Substitutions in a nanobody against an HTH marR-type domain-containing protein

Target, an HTH marR-type domain-containing protein: MVCFGVYSASHAFTQAYRRVLAPWKLTYPQYLVIVALGEQEPRSVKELGEELFLDSGTLSPLIRRLEARGVVSRSRSPHDERVVEVALTDDGRALRSELSVVGAEIARCTGLTEEKARMLLDVVHDLNRVMRTTDEAIAS

Starting nanobody, numbered sequentially along the chain: QVQLQESGGGLVQAGGSLRLSCVASGRISSTDLMVWFRQAPGKERKFVAAIKRGRTAYAESVKGRFTISRDNAKNTVHLQMNSLKPEDTAVYYCHSEGLGLFFSYWGKGTQVTVSS

Modelled complex:
């Protein structure tokens, strides 16, 4: 029952993030965008979508809401004005720094040790790589 | 478990320089985000600089004056602080963020005092 195990674990993580993020008034995808930008910015909407496995139909409205909240800013790329880049504002960086406690709460709720979490990530990363490459090959 | 230990703080005159070090015990992947924060007396903890692999980010107030770097062989992160100002006076904390914030660790902090 490997596939069901992954499916049910994904639902459990989603529910845990929903609970932990509620005081911050953030959805899980919004949280992921903020985390990613704190690691590297600016980034194009396309780059964020590729890293987070989110399509532009989901990602663009989400970024607009974060911008309206003053968390991110959007600008056109100096290298290609058709490309929209996203960066954290000063308020967004302050929020990002406070979100460091979210990961700790999720780790506590799941009972994952660092060793088990790294093993799980390796397996899931390999699975995602193989399955997404197969989907891309079929689509082409 | 990861333990972080900061060193290199101290008293320095305005315009001077200090180099902070943060040594990690335990497993720190080169893909983990390493961050410096600072906290002035009576203030909230604020972001200073971050590094992941070769990518860096800085708070606007320190750009051009501070440089974050990483020595993966020694499990150490450095913060080179130049052109120091009294406003830089704070306890500086090293912070590790692994697996997308899933595991995060804080050092005990090192005091930096910049006199005018």

Nothing here is measured in a laboratory: all structures are computed, and each effect is judged from a model's rating of the interface.

(1) R55K, in binder CDR2, is predicted to be harmless. The arginine lies against target Q40 and hydrogen bonds to it, whereas the lysine finds no lasting partner, so that contact appears dispensable. The starting design remains the best design so far.

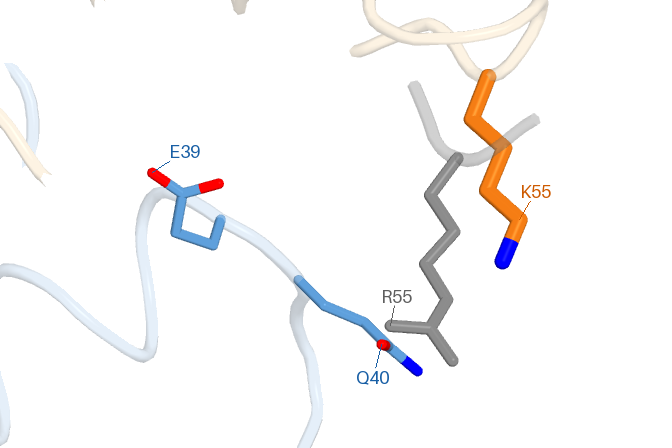
R55K near target E39 and Q40, with the old side chain in gray, the new one in orange and target residues in blue. Dashes in these pictures mark polar contacts in a single prediction; the text follows the consensus of the predictions, so the two can differ.

(2) E97Y, in CDR3, scores below the starting design and is dropped. Binder E97 forms a salt bridge with target R96, which a bulky, neutral tyrosine cannot reproduce. The variant cannot be placed reliably on the target, so the role of the lost charge pair is an inference.

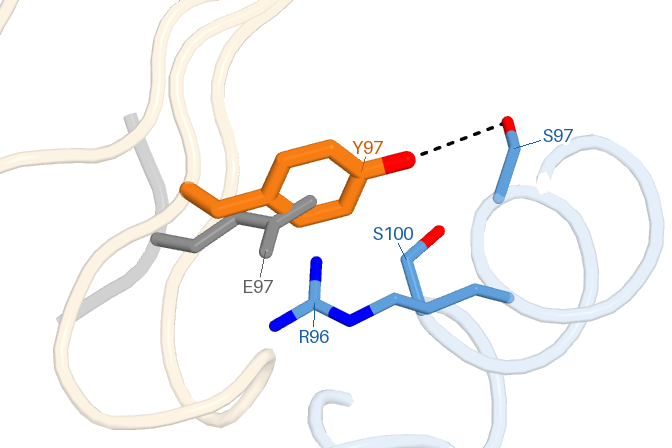
E97Y beside target R96, S97 and S100.

(3) With K52Y/Y105D, predicted binding is reduced, and neither substitution is kept. Beforehand, K52 in CDR2 forms a salt bridge with target E39, and Y105 in CDR3 hydrogen bonds to target E114; the new geometry is uncertain. Removing a positive charge beside one glutamate or adding a negative charge beside the other could each be responsible.

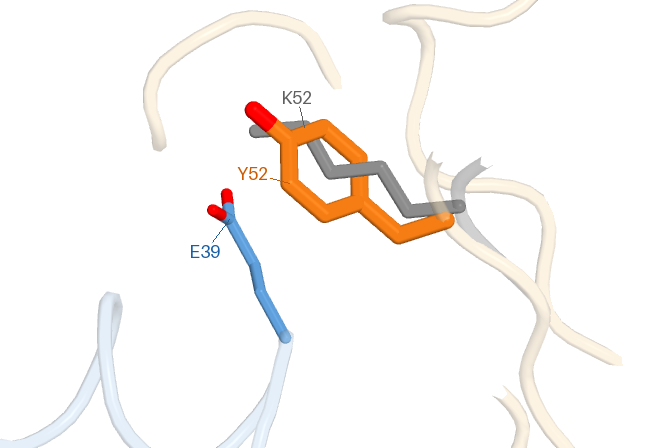
K52Y and target E39, with the variant laid onto the earlier design's pose.

(4) L33I, in CDR1, leaves predicted binding unchanged and is not adopted. Leucine and isoleucine both rest against target E39, suggesting that this contact is indifferent to where the side chain branches.

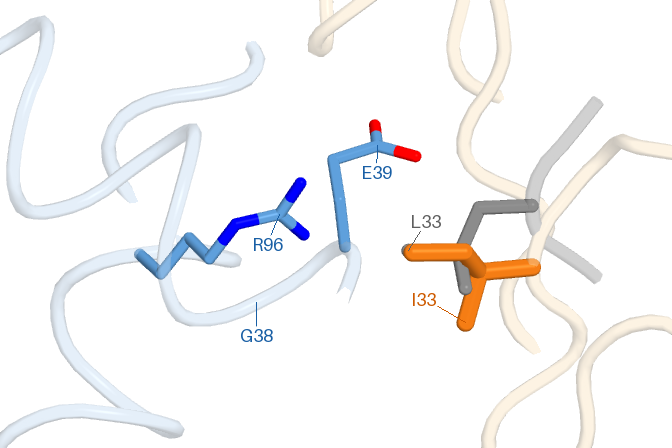
L33I near target G38, E39 and R96.

(5) S29R/G100F scores level with the starting design, which is retained. In CDR1, S29 only grazes target R118, while R29 presses against it, bringing two positive charges together. In CDR3, G100 just reaches target Y31, while F100 spreads over target L32, V35, A36, E39 and L52. Repulsion may offset the added packing, or neither may matter much.

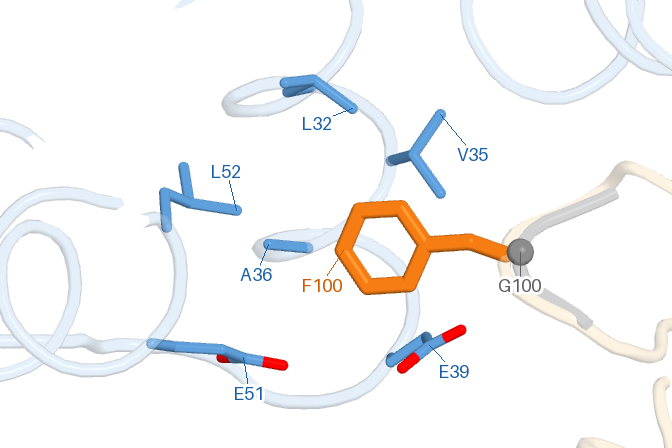
G100F among target L32, V35, A36, E39, E51 and L52.

(6) L99E, in CDR3, is predicted to be harmful and is discarded. The leucine sits against target A117 and R118, and no dependable arrangement emerges for the glutamate. Although an acid could in principle pair with that arginine, the site seems to prefer nonpolar contact.

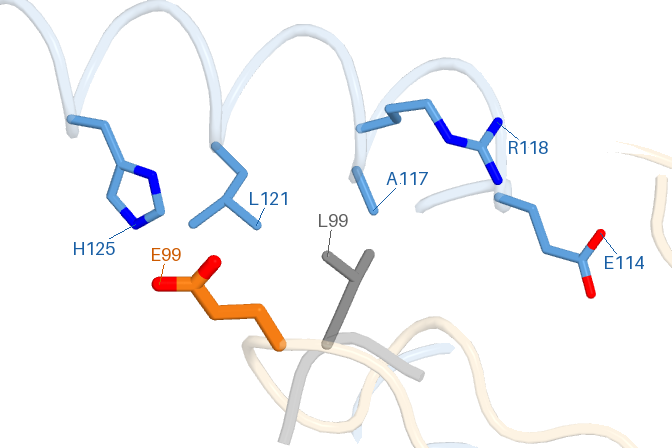
L99E near target E114, A117, R118, L121 and H125.

(7) Y58F, in CDR2, makes no appreciable difference to predicted binding and is not kept. Neither ring engages the target consistently. The hydrogen bond between binder R55 and target Q40 disappears, again without evident cost.

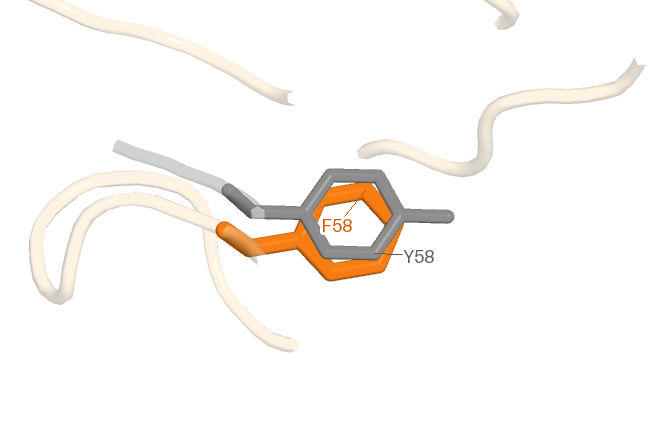
Y58F, with no target residue close enough to be drawn.

(8) L33A/F102D scores below the starting design and is set aside. Originally, binder L33 touches target E39, and F102 in CDR3 nestles against target I106, A107, L112 and A117. The variant's placement is unreliable. Putting a charge against this hydrophobic patch is a plausible cause, but shortening the CDR1 side chain may also contribute.

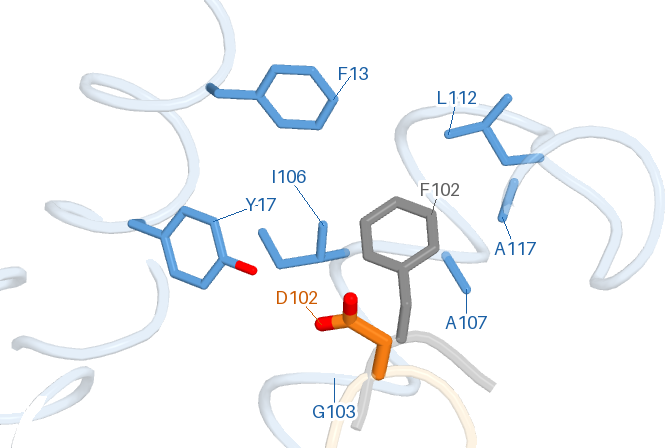
F102D among target residues including F13, I106, A107, L112 and A117.

(9) Predicted binding is unchanged by D32E/Y105R, so the starting design stays. In CDR1, the longer acid keeps both the salt bridge with target R118 and the proximity to negatively charged target E114. Binder R105 replaces the tyrosine's hydrogen bond to E114 with a salt bridge, but also approaches the positive R118. Attraction and repulsion may roughly cancel at each position. Binder R55 also loses its hydrogen bond to target Q40.

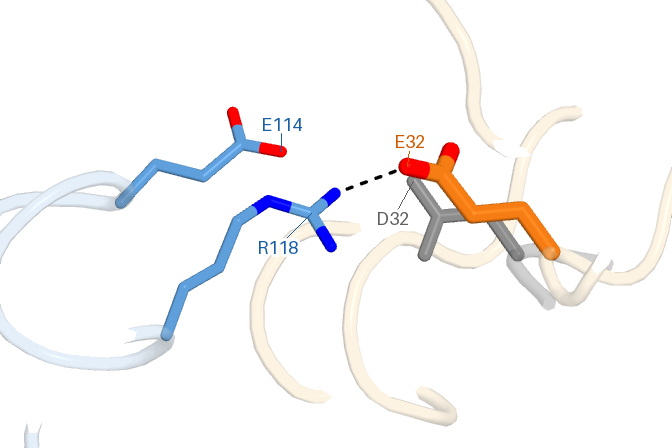
D32E beside target E114 and R118.

(10) F103I, in CDR3, is predicted to be harmless but is not carried forward. The phenylalanine covers target A107, T113, E114 and A117, whereas isoleucine reaches only E114. The broader aromatic contact therefore seems to contribute little.

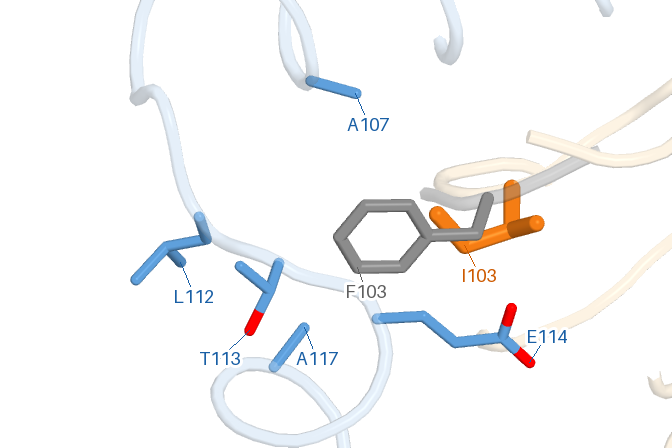
F103I near target A107, L112, T113, E114 and A117.

(11) R55V scores about the same as the starting design, which is still the best design so far. Like lysine, the short, nonpolar valine gives up the contact with target Q40. In this pose, the CDR2 position appears to need neither length nor charge.

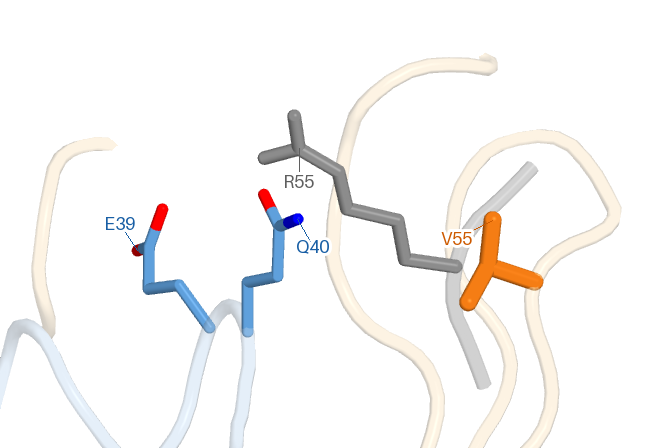
R55V near target E39 and Q40.

(12) L99I/L101R, in CDR3, scores far above the starting design and becomes the best design so far. Binder L101 lies against target V35, L99 and S100; the arginine keeps the V35 contact and reaches target E39 to form a salt bridge, despite the nearby positive charge of target R96. Binder I99 retains contact with target R118 but not A117. The nanobody also shifts: its framework F37 moves from target S97 to V101, its F47 gains target A94 and S97, and its D32 leaves target E114 and R118. Arginine plausibly suits this site because its aliphatic stem can meet the valine while its tip pairs with the glutamate. Neither substitution is tested alone, however, so the gain belongs to the pair.

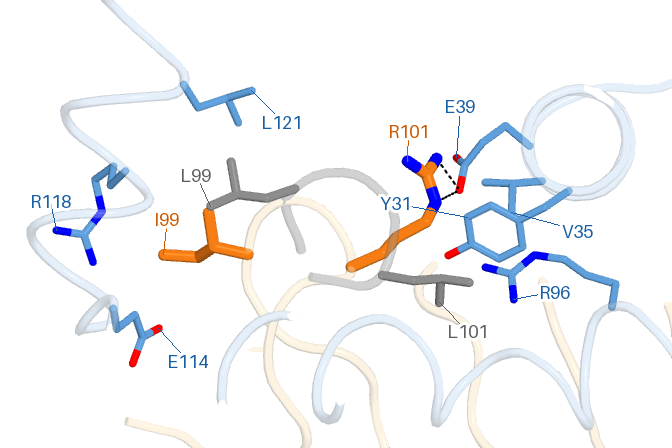
L99I/L101R with target Y31, V35, E39, R96, E114, R118 and L121.

(13) Adding A50G, in CDR2, is predicted to be helpful, and the substitution is kept. Alanine and glycine both merely brush target S97, so their own contacts do not explain the gain. Elsewhere, binder V35 now meets target S97 and binder A57 meets target A94. Removing the methyl group may let this face of the nanobody settle closer to the target helix.

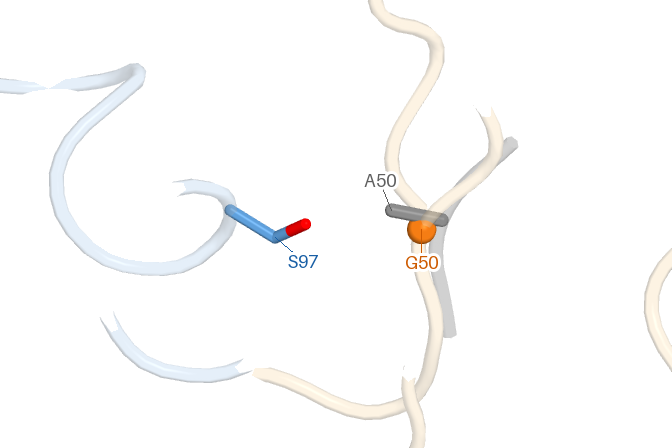
A50G beside target S97.

(14) R53S, in CDR2, scores far below the best design so far and is rejected. The arginine hydrogen bonds to the backbone of target E39, and the serine variant yields no trustworthy placement. Serine is probably too short to preserve that bond, and it also removes a positive charge near an acidic residue.

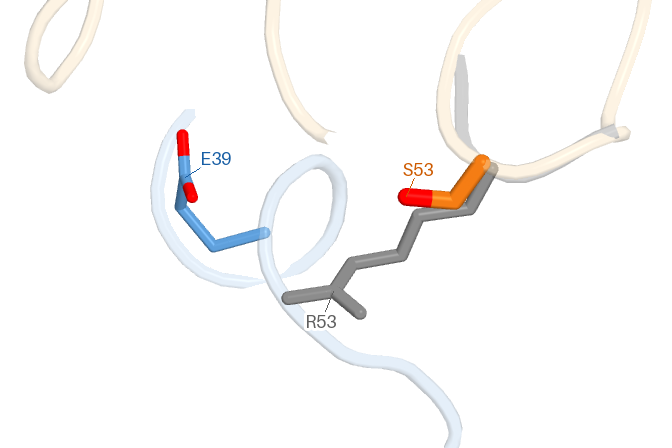
R53S and target E39, with the variant laid onto the earlier design's pose.

(15) With K52H, in CDR2, predicted binding is improved, giving a new best design so far. The lysine touches target G38 and E39 and forms a salt bridge with the latter. Histidine keeps both contacts but trades the salt bridge for hydrogen bonds to E39 and the G38 backbone. Binder R53 also gains packing against target E39, and binder R55 against target R93. A compact hydrogen-bonding ring may fit here better than a flexible charge; the larger tyrosine was tried only alongside Y105D, so it offers no clean comparison.

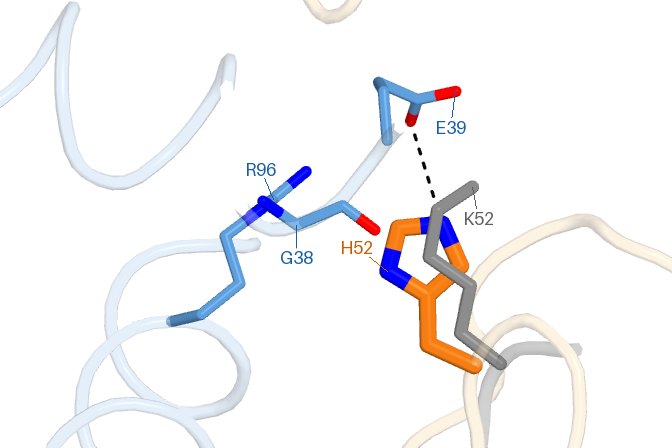
K52H near target G38, E39 and R96.

(16) F103Y, in CDR3, scores on a par with the best design so far and is not adopted. Tyrosine keeps the contacts with target A107, T113 and E114, loses A117, and adds hydrogen bonds to the backbone of target L112, T113 and E114. These bonds may only repay the cost of taking the hydroxyl out of water.

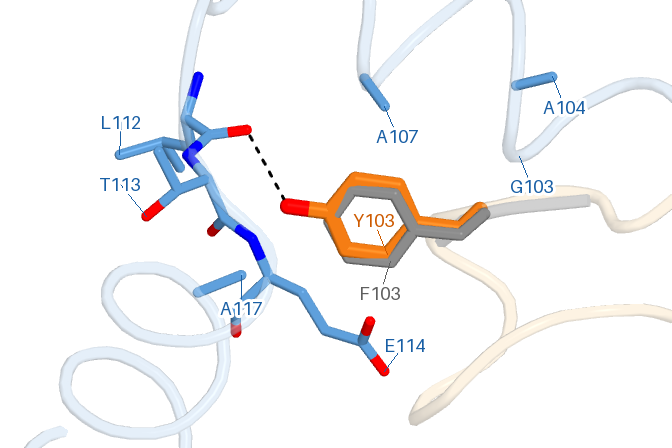
F103Y near target residues including A107, L112, T113, E114 and A117.

The best design overall carries A50G/K52H/L99I/L101R, scores far above the start and has a confidently predicted interface: QVQLQESGGGLVQAGGSLRLSCVASGRISSTDLMVWFRQAPGKERKFVAGIHRGRTAYAESVKGRFTISRDNAKNTVHLQMNSLKPEDTAVYYCHSEGIGRFFSYWGKGTQVTVSS

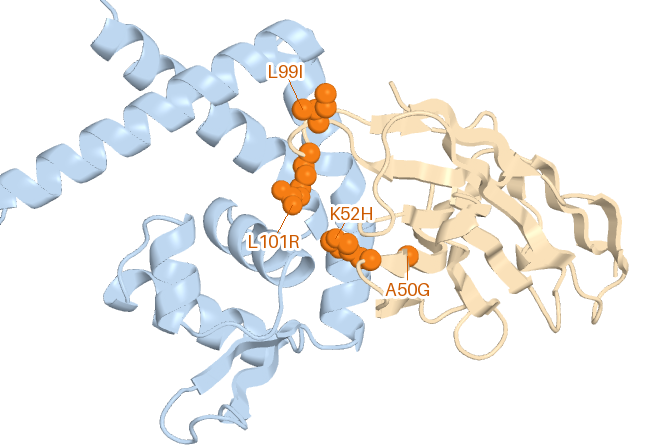
The whole final complex, with the target in pale blue, the binder in pale orange and side chains that differ from the start as orange spheres.

The predictions favor a binder that surrounds target E39 with hydrogen-bond donors and positive charge: histidine at binder position 52, arginine at 53 and, in combination with isoleucine at 99, arginine at 101. They also favor an acid at binder position 97 to pair with target R96, and glycine at 50, near where binder V35, F37, F47 and A57 line the target helix spanning R93 to V101. A large hydrophobic side chain at binder position 102 appears to suit the patch formed by target F13, I106, A107, L112 and A117.

Binder position 103 tolerates isoleucine or tyrosine, and positions 33, 55 and 58 accept the single substitutions tried, although only the earlier pose was examined for those three. The predictions argue against shortening binder R53 to serine, replacing its E97 with tyrosine or placing an acid at 99. Acids at binder positions 102 and 105 also look unfavorable, though that evidence comes only from paired substitutions.